The target is Plasmid stabilization protein from Verrucomicrobiota.

Target sequence: MKPHGFHREALEEYARAAEDYAKISPELGGRFYDEIERLIGDVCRAPVLYRRICGPVRRHFSTVFPFAILYEDRPDHVRIVAVMPMHRDPDYWSRRTA

Starting nanobody, numbered sequentially along the chain: EVQLLESGGGEVQPGGSLRLSCAASGFTLMLYGMSWYRQAPGKQREWVSTINLFGIAKYAESVKGRFTISRDNAKNTLYLQMSSLRAEDTAVYYCATESTGIYVEGIDPSDYWGQGTLVTVKP

Structure prediction before any mutation:
């Protein structure tokens, strides 16, 4: 299983989203955390399974929350570029790779 | 310069309340797990409470129901609300970062500690 790390802004998005769901209810925050961890696990097990959307960046959708993770398959780790809400501009993360 | 600065300590009667603050500078507090520890004179430092980067709190059994850990990410500040204080709560209280095991680009994995703030619960 390939190790992973986060771009700083990706972790900020993740933590903020988890906290926002937890303000609705602690159970919902926990479910969001579990789902994002499941997606990260998926991409770490099979980094090249999900297709590229822009340059080296690939995307894996949640079917439970309106989020996707965007990542790069680097030689030594999976680099999480975004924990992206589906309502955002699809290019807002582009400076994190260039 | 990385700094954690505790405040809010002082003297209080048994059953009283205090709120401790821990202001962070030089780093973004929300990207770390944060903890409170305390050390009474002549005793080992003991863990009091932790809040992880996702906002989930845990407490030592001796303080459950009396202490509440929280944070204000906009002010980059950690808090400990203490109530129903007892003589055995007398200690120097420290805030500290906790290792999360999460690798983040550009974030220093070092543990940071504050200088401490004294809480005295008078008999």
């Amino acid at each position: 299983m390939k190790p992973h790390g986060f771009h700083r802004e990706a972790l900020e998005e993740y933590a903020r989203a988890a906290e926002d769901y937890a303000k609705i209810s602690p159970e919902l925050g926990g479910r969001f955390y579990d789902e994002i961890e499941r997606l990260i696990g998926d991409v770490c097990r099979a980094p090249v399974l999900y297709r590229r959307i822009c340059g080296p960046v690939r995307r894996h959708f949640s079917t439970v929350f309106p989020f996707a993770i965007l990542y790069e398959d680097r030689p030594d780790h999976v680099r999480i570029v975004a924990v992206m809400p589906m309502h955002r501009d699809p290019d807002y993360w582009s400076r994190r790779t260039a | 310069e990385v700094q954690l600065l505790e405040s809010g300590g002082g003297e209080v009667q048994p059953g009283g309340s205090l709120r401790l603050s821990c202001a962070a500078s030089g780093f973004t507090l929300m990207l770390y797990g944060m903890s409170w520890y305390r050390q009474a004179p002549g005793k080992q430092r003991e863990w009091v409470s932790t809040i992880n980067l996702f906002g989930i709190a845990k407490y030592a059994e001796s303080v459950k129901g009396r202490f509440t850990i929280s944070r204000d990410n906009a002010k980059n500040t950690l808090y400990l609300q203490m109530s129903s204080l007892r003589a055995e709560d007398t200690a120097v209280y420290y805030c500290a970062t906790e290792s999360t095991g999460i690798y983040v680009e550009g974030i220093d994995p070092s543990d940071y500690w504050g200088q401490g703030t004294l809480v005295t619960v008078k008999p």

Every binding label comes from a prediction of the interface, so structures and outcomes alike are computed rather than measured.

The first design, V104->I with I107->G in the binder's CDR3, is classified as reducing predicted affinity relative to the starting nanobody, which remains the incumbent. Originally, V104 lies against target R8 and L11, and I107 also meets R8. The substitutions enlarge one hydrophobic side chain and remove the other, but the variant cannot be placed reliably on the target, and neither can be blamed individually.

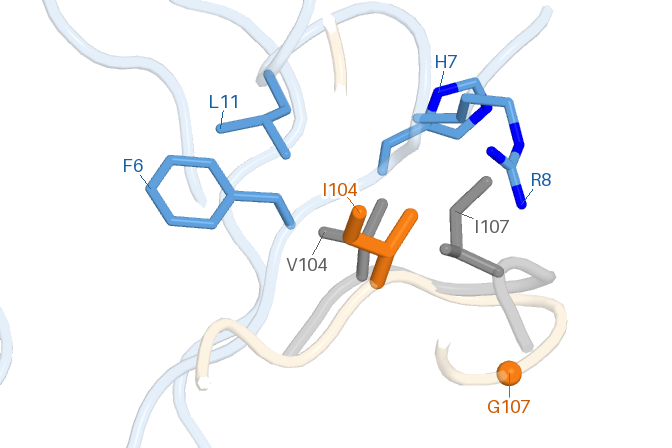
V104->I and I107->G near target F6, H7, R8 and L11, with old side chains gray, new ones orange and target residues blue. These views use one predicted model apiece and draw its polar contacts as dashes; the discussion ignores those that don't recur across predictions.

According to the prediction, the design with L53->F and V104->T binds far worse than the incumbent. Both original side chains rest on target L11, and V104 also touches R8. No dependable binding mode emerges for the variant. A bulky ring or a polar hydroxyl may be poorly tolerated beside that leucine, although the two effects are not separated.

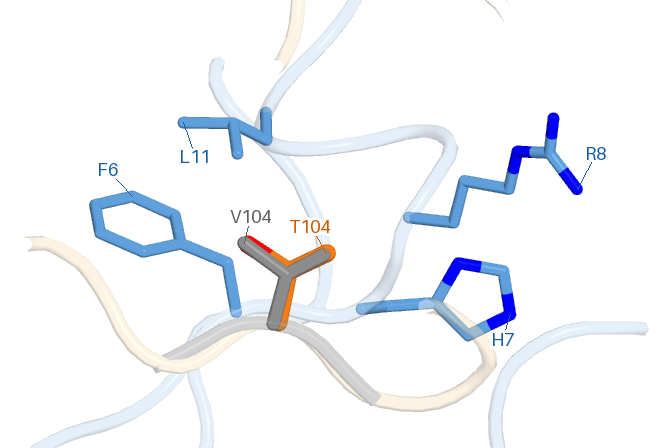
V104->T near target F6, H7, R8 and L11.

With F54->R and Y103->R, modelled binding drops sharply. In the incumbent, F54 of CDR2 sits against target Y14, A15 and Y33, while Y103 covers target G5 and forms a backbone hydrogen bond with F6. The variant's placement is uncertain. Putting a charge into the largely hydrophobic site of F54 is a plausible cost, but either arginine could contribute.

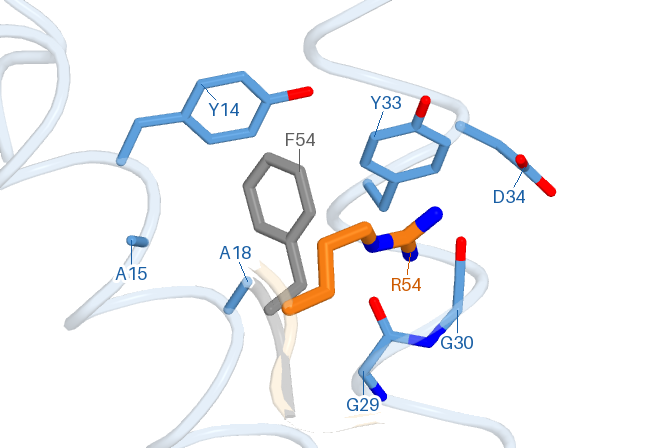
F54->R laid onto the earlier design's pose, near target Y14, A15, A18, Y33 and D34.

The design combining G55->W and Y103->V is classified as enhancing predicted affinity and becomes the incumbent. G55 has no stable partner, whereas W55 reaches the helical target residues E19, A22 and K23, whose aliphatic portions can support a broad ring. V103 keeps the contact with target G5 and the backbone bond to F6, neither of which requires tyrosine. Elsewhere, binder F54, I56 and V104 gain contacts with target L11, Y33 and F6, respectively. Binder T28 loses its hydrogen bond to target R8, and binder R71 its salt bridge to target E19. The added packing may outweigh these losses, though this pair alone does not show which substitution matters.

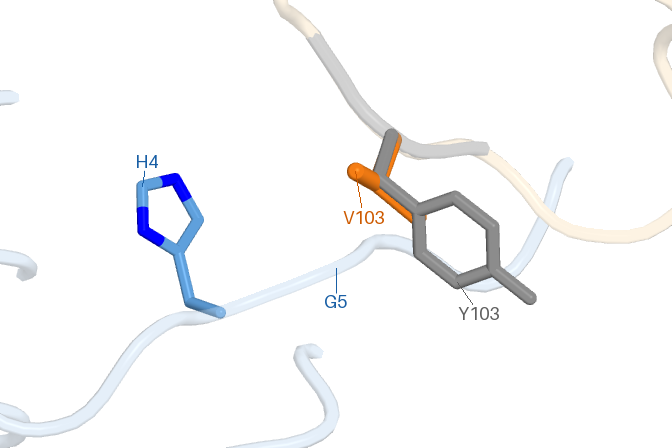
Y103->V near target H4 and G5.

The G33->A design is predicted to bind better than the incumbent and replaces it. This CDR1 position makes no persistent contact with the target as either glycine or alanine, so contacts do not explain the gain. The methyl group might restrict the local backbone or improve packing within the nanobody.

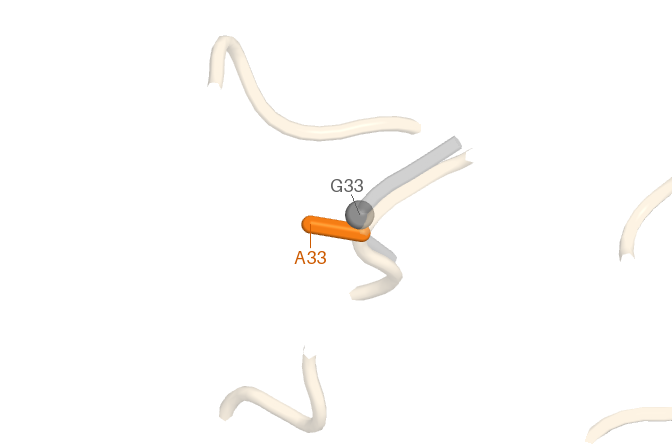
G33->A in the binder, with no target residue close enough to draw.

When I102->L and I107->L are introduced, modelled binding holds about steady, and the incumbent is retained. Binder I102 contacts target F6 and L11, while L102 keeps only L11. L107 merely grazes target R8, against which I107 rests. Binder G106 gains a backbone hydrogen bond to R8 as V104 loses target F6, so the gains and losses may roughly cancel.

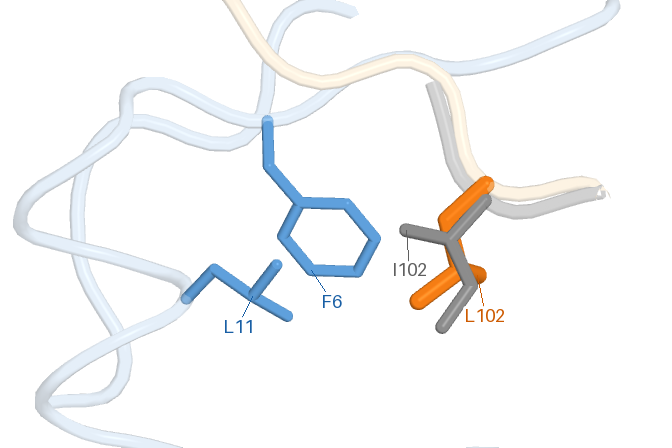
I102->L near target F6 and L11.

The pair F54->M and E105->Q is classified as strongly reducing predicted affinity. Incumbent F54 nestles among target L11, Y14, A15, A18 and Y33. Binder E105 lies against target F6 and R79, with a backbone bond to the former and a salt bridge to the latter. The variant yields no trustworthy complex. It gives up both a rigid ring and a negative charge, and either loss could matter.

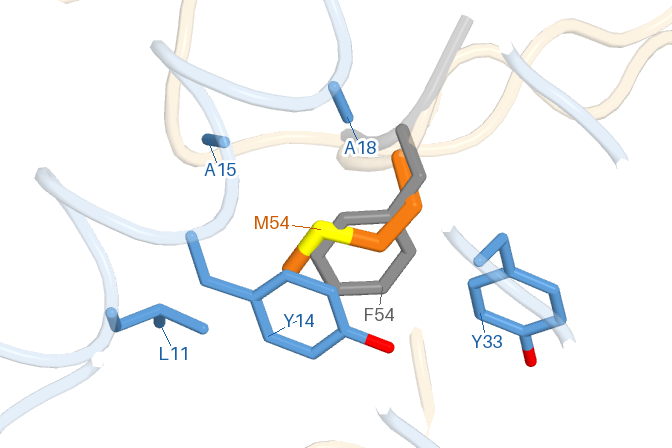
F54->M among target L11, Y14, A15, A18 and Y33.

According to the prediction, the F54->V design binds far worse than the incumbent. Valine still touches target Y14, A18 and Y33 but no longer reaches L11 or A15. Binder W55, I102 and V103 also lose target K23, L11 and G5, respectively. The short, branched side chain probably fits this helical surface less well than a phenyl ring, with effects extending into CDR3.

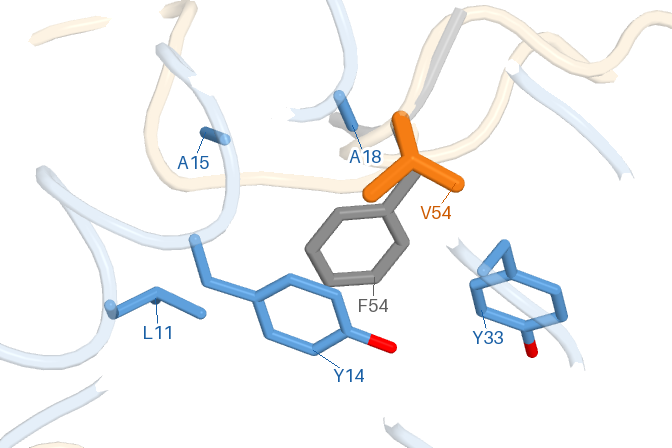
F54->V among target L11, Y14, A15, A18 and Y33.

With E105->D, computed binding drops. Aspartate preserves the backbone bond to target F6 and the salt bridge to R79, but trades packing against those two strand residues for contact with H7. In the binder framework, N73 gains packing and a backbone hydrogen bond with target E19, while D72 approaches that like charge. Charge alone appears insufficient at position 105, where glutamate's extra methylene may allow a closer fit.

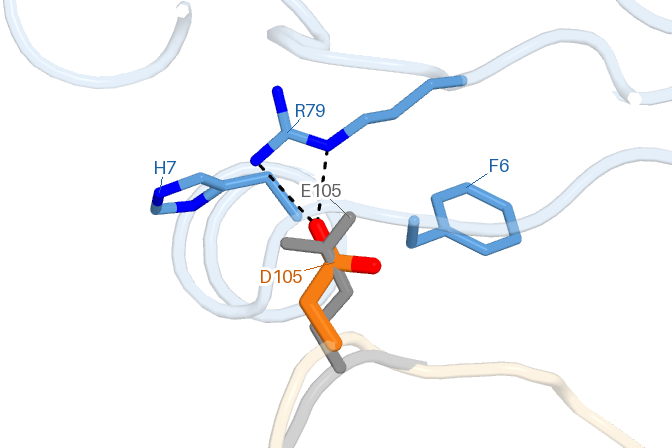
E105->D near target F6, H7 and R79.

The reversion W55->G is classified as reducing predicted affinity. Glycine abandons target E19, A22 and K23, and binder M30, F54 and I56 lose target E12, L11 and Y33, respectively. Because V103 stays in place, this design isolates a contribution from the tryptophan, which seems both to cover the helix and to help seat other binder residues.

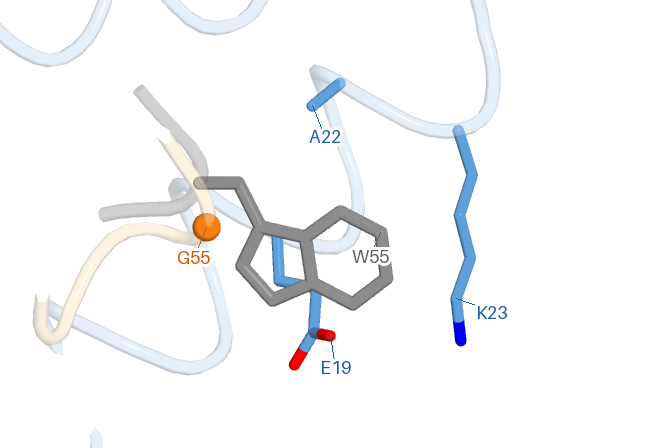
W55->G near target E19, A22 and K23.

The M30->Y design is predicted to bind far worse than the incumbent. The CDR1 methionine lies along target E12 and R16, whereas tyrosine only brushes E12 and A15. Binder W55 also loses target K23. A flexible chain may follow the aliphatic stems of these charged target residues more readily than a rigid ring can.

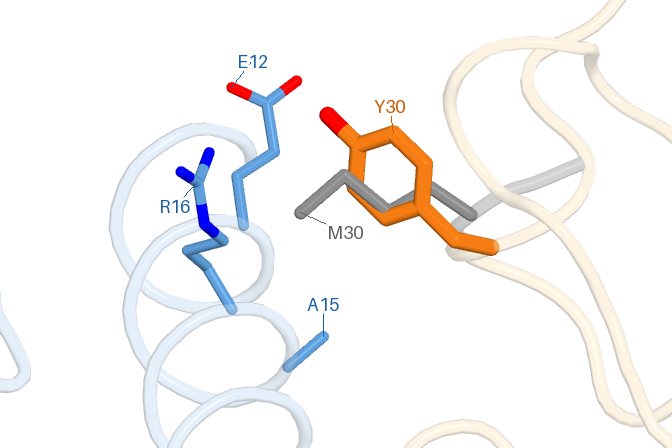
M30->Y near target E12, A15 and R16.

On introducing G106->W in CDR3, binding falls in the model. Despite its size, tryptophan makes only the marginal contact with target R8 that glycine does. Binder N73 gains packing against target E19, but binder M30 and E105 lose theirs against target R16 and F6, respectively. The extra bulk or reduced backbone freedom may disturb the loop while adding little useful surface.

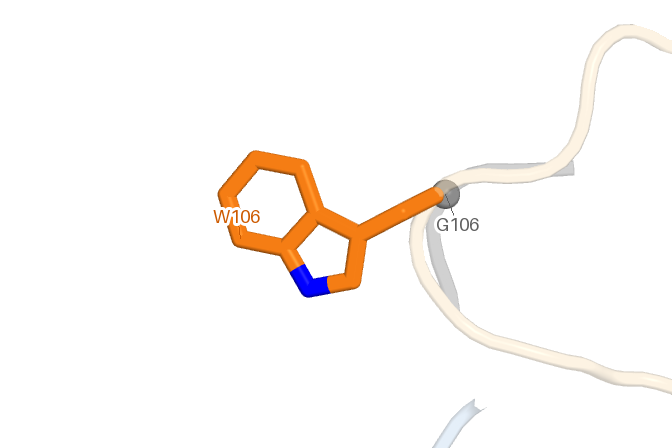
G106->W, with no target residue close enough to draw.

The design with L53->N and I107->V is classified as enhancing predicted affinity and becomes the incumbent. L53 rests on target L11, whereas N53 only skims L11 and A15, and V107 gives up the contact with target R8. Binder N73 gains packing and a backbone hydrogen bond with target E19, although binder D72 now lies near that like charge. Binder F54, W55 and I102 lose target A18, K23 and L11, respectively. These contacts do not readily explain the gain, particularly as the same framework changes accompany E105->D, and neither substitution can be credited alone.

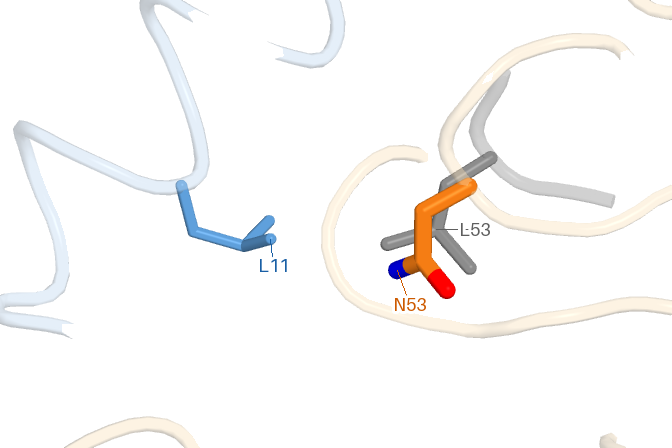
L53->N beside target L11.

According to the prediction, F54->V in this new background binds far worse than the incumbent. Valine retains target Y14, A15 and Y33 but loses L11, which binder N53 now contacts. Binder W55 loses target A22, and the N73 backbone bond to target E19 disappears, as does the close approach of D72. The repeated result suggests that a neighbor cannot make up for the ring's fit.

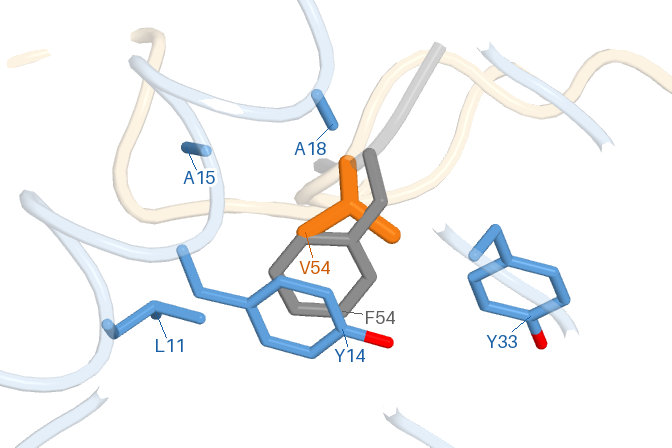
F54->V with target L11, Y14, A15, A18 and Y33 around it.

With N52->I and V103->M, modelled binding drops steeply. Incumbent N52 lightly touches target Y33, while V103 meets target G5 and pairs its backbone with F6. The variant's position is too uncertain to assign contacts. Losing a small polar residue in CDR2, or a strand-favoring branched one in CDR3, could alter loop shape, but the cause is unresolved.

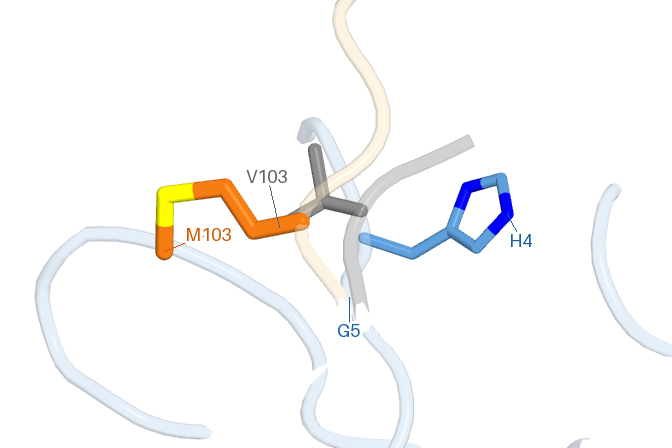
V103->M near target H4 and G5.

The combination of N52->G and N53->T is classified as strongly reducing predicted affinity. G52 loses the glancing contact with target Y33, and T53 grazes A15 but no longer L11. Binder I102 regains target L11 and D72 moves away from target E19, but binder I56 loses target Y33 and N73 loses its backbone bond to E19. Since both asparagines touch the target so lightly, one or both may matter through the conformation of CDR2.

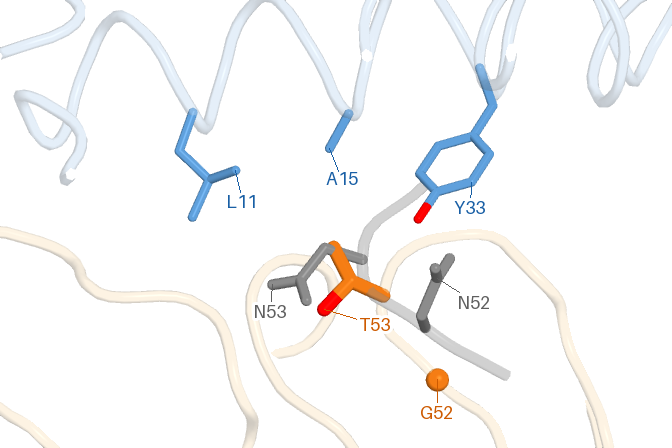
N52->G and N53->T near target L11, A15 and Y33.

The F54->W design is predicted to bind far worse than the incumbent. Tryptophan meets the same target residues as phenylalanine, namely L11, Y14, A15 and Y33, so the contacts do not account for the decline. Taken with the valine designs, this suggests a site that selects for size and shape as well as hydrophobicity.

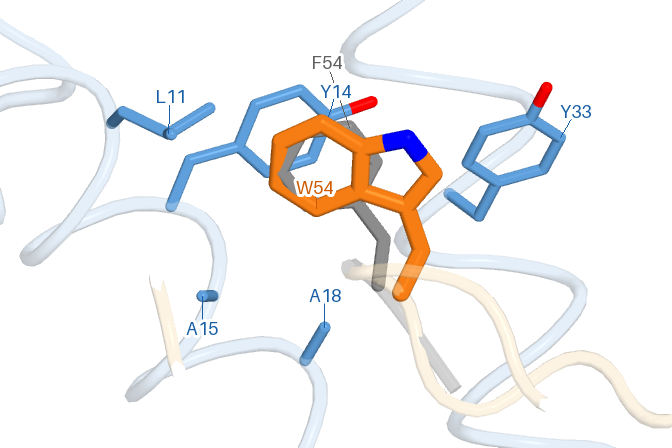
F54->W among target L11, Y14, A15, A18 and Y33.

The best design carries G33->A, L53->N, G55->W, Y103->V and I107->V. It is predicted to bind far better than the starting nanobody, and its interface is modelled with confidence.

Final sequence: EVQLLESGGGEVQPGGSLRLSCAASGFTLMLYAMSWYRQAPGKQREWVSTINNFWIAKYAESVKGRFTISRDNAKNTLYLQMSSLRAEDTAVYYCATESTGIVVEGVDPSDYWGQGTLVTVKP

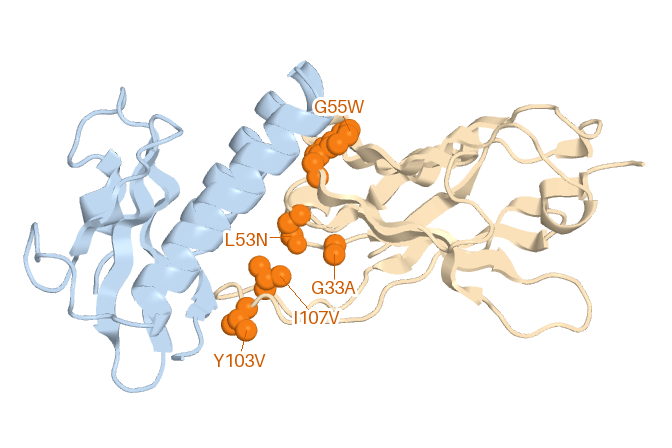
The final complex, with the target pale blue, the binder pale orange and side chains that differ from the start as orange spheres.

The predictions favor a binder that covers the target's helical face while pairing with its strand at F6. On the helices, they favor phenylalanine at binder position 54 against target L11, Y14, A15 and Y33, tryptophan at 55 over target E19 and A22, and flexible methionine at 30 along target E12, A15 and R16. Binder L31, I56 and N73 add contacts around these. In CDR3, V103 and E105 form backbone bonds with target F6, and glutamate offers both the charge and the length that suit target R79. Aliphatic I102 and V104 cover target F6, R8 and L11. Alanine at binder position 33 and the N53 and V107 pair are also favored, despite little or no direct contact.

The predictions argue against valine or tryptophan at binder position 54, glycine at 55, tyrosine at 30, aspartate at 105 and tryptophan in place of G106. Designs replacing binder N52 or V104 also fare poorly, although always alongside a second substitution, so the case for preserving those residues is less certain.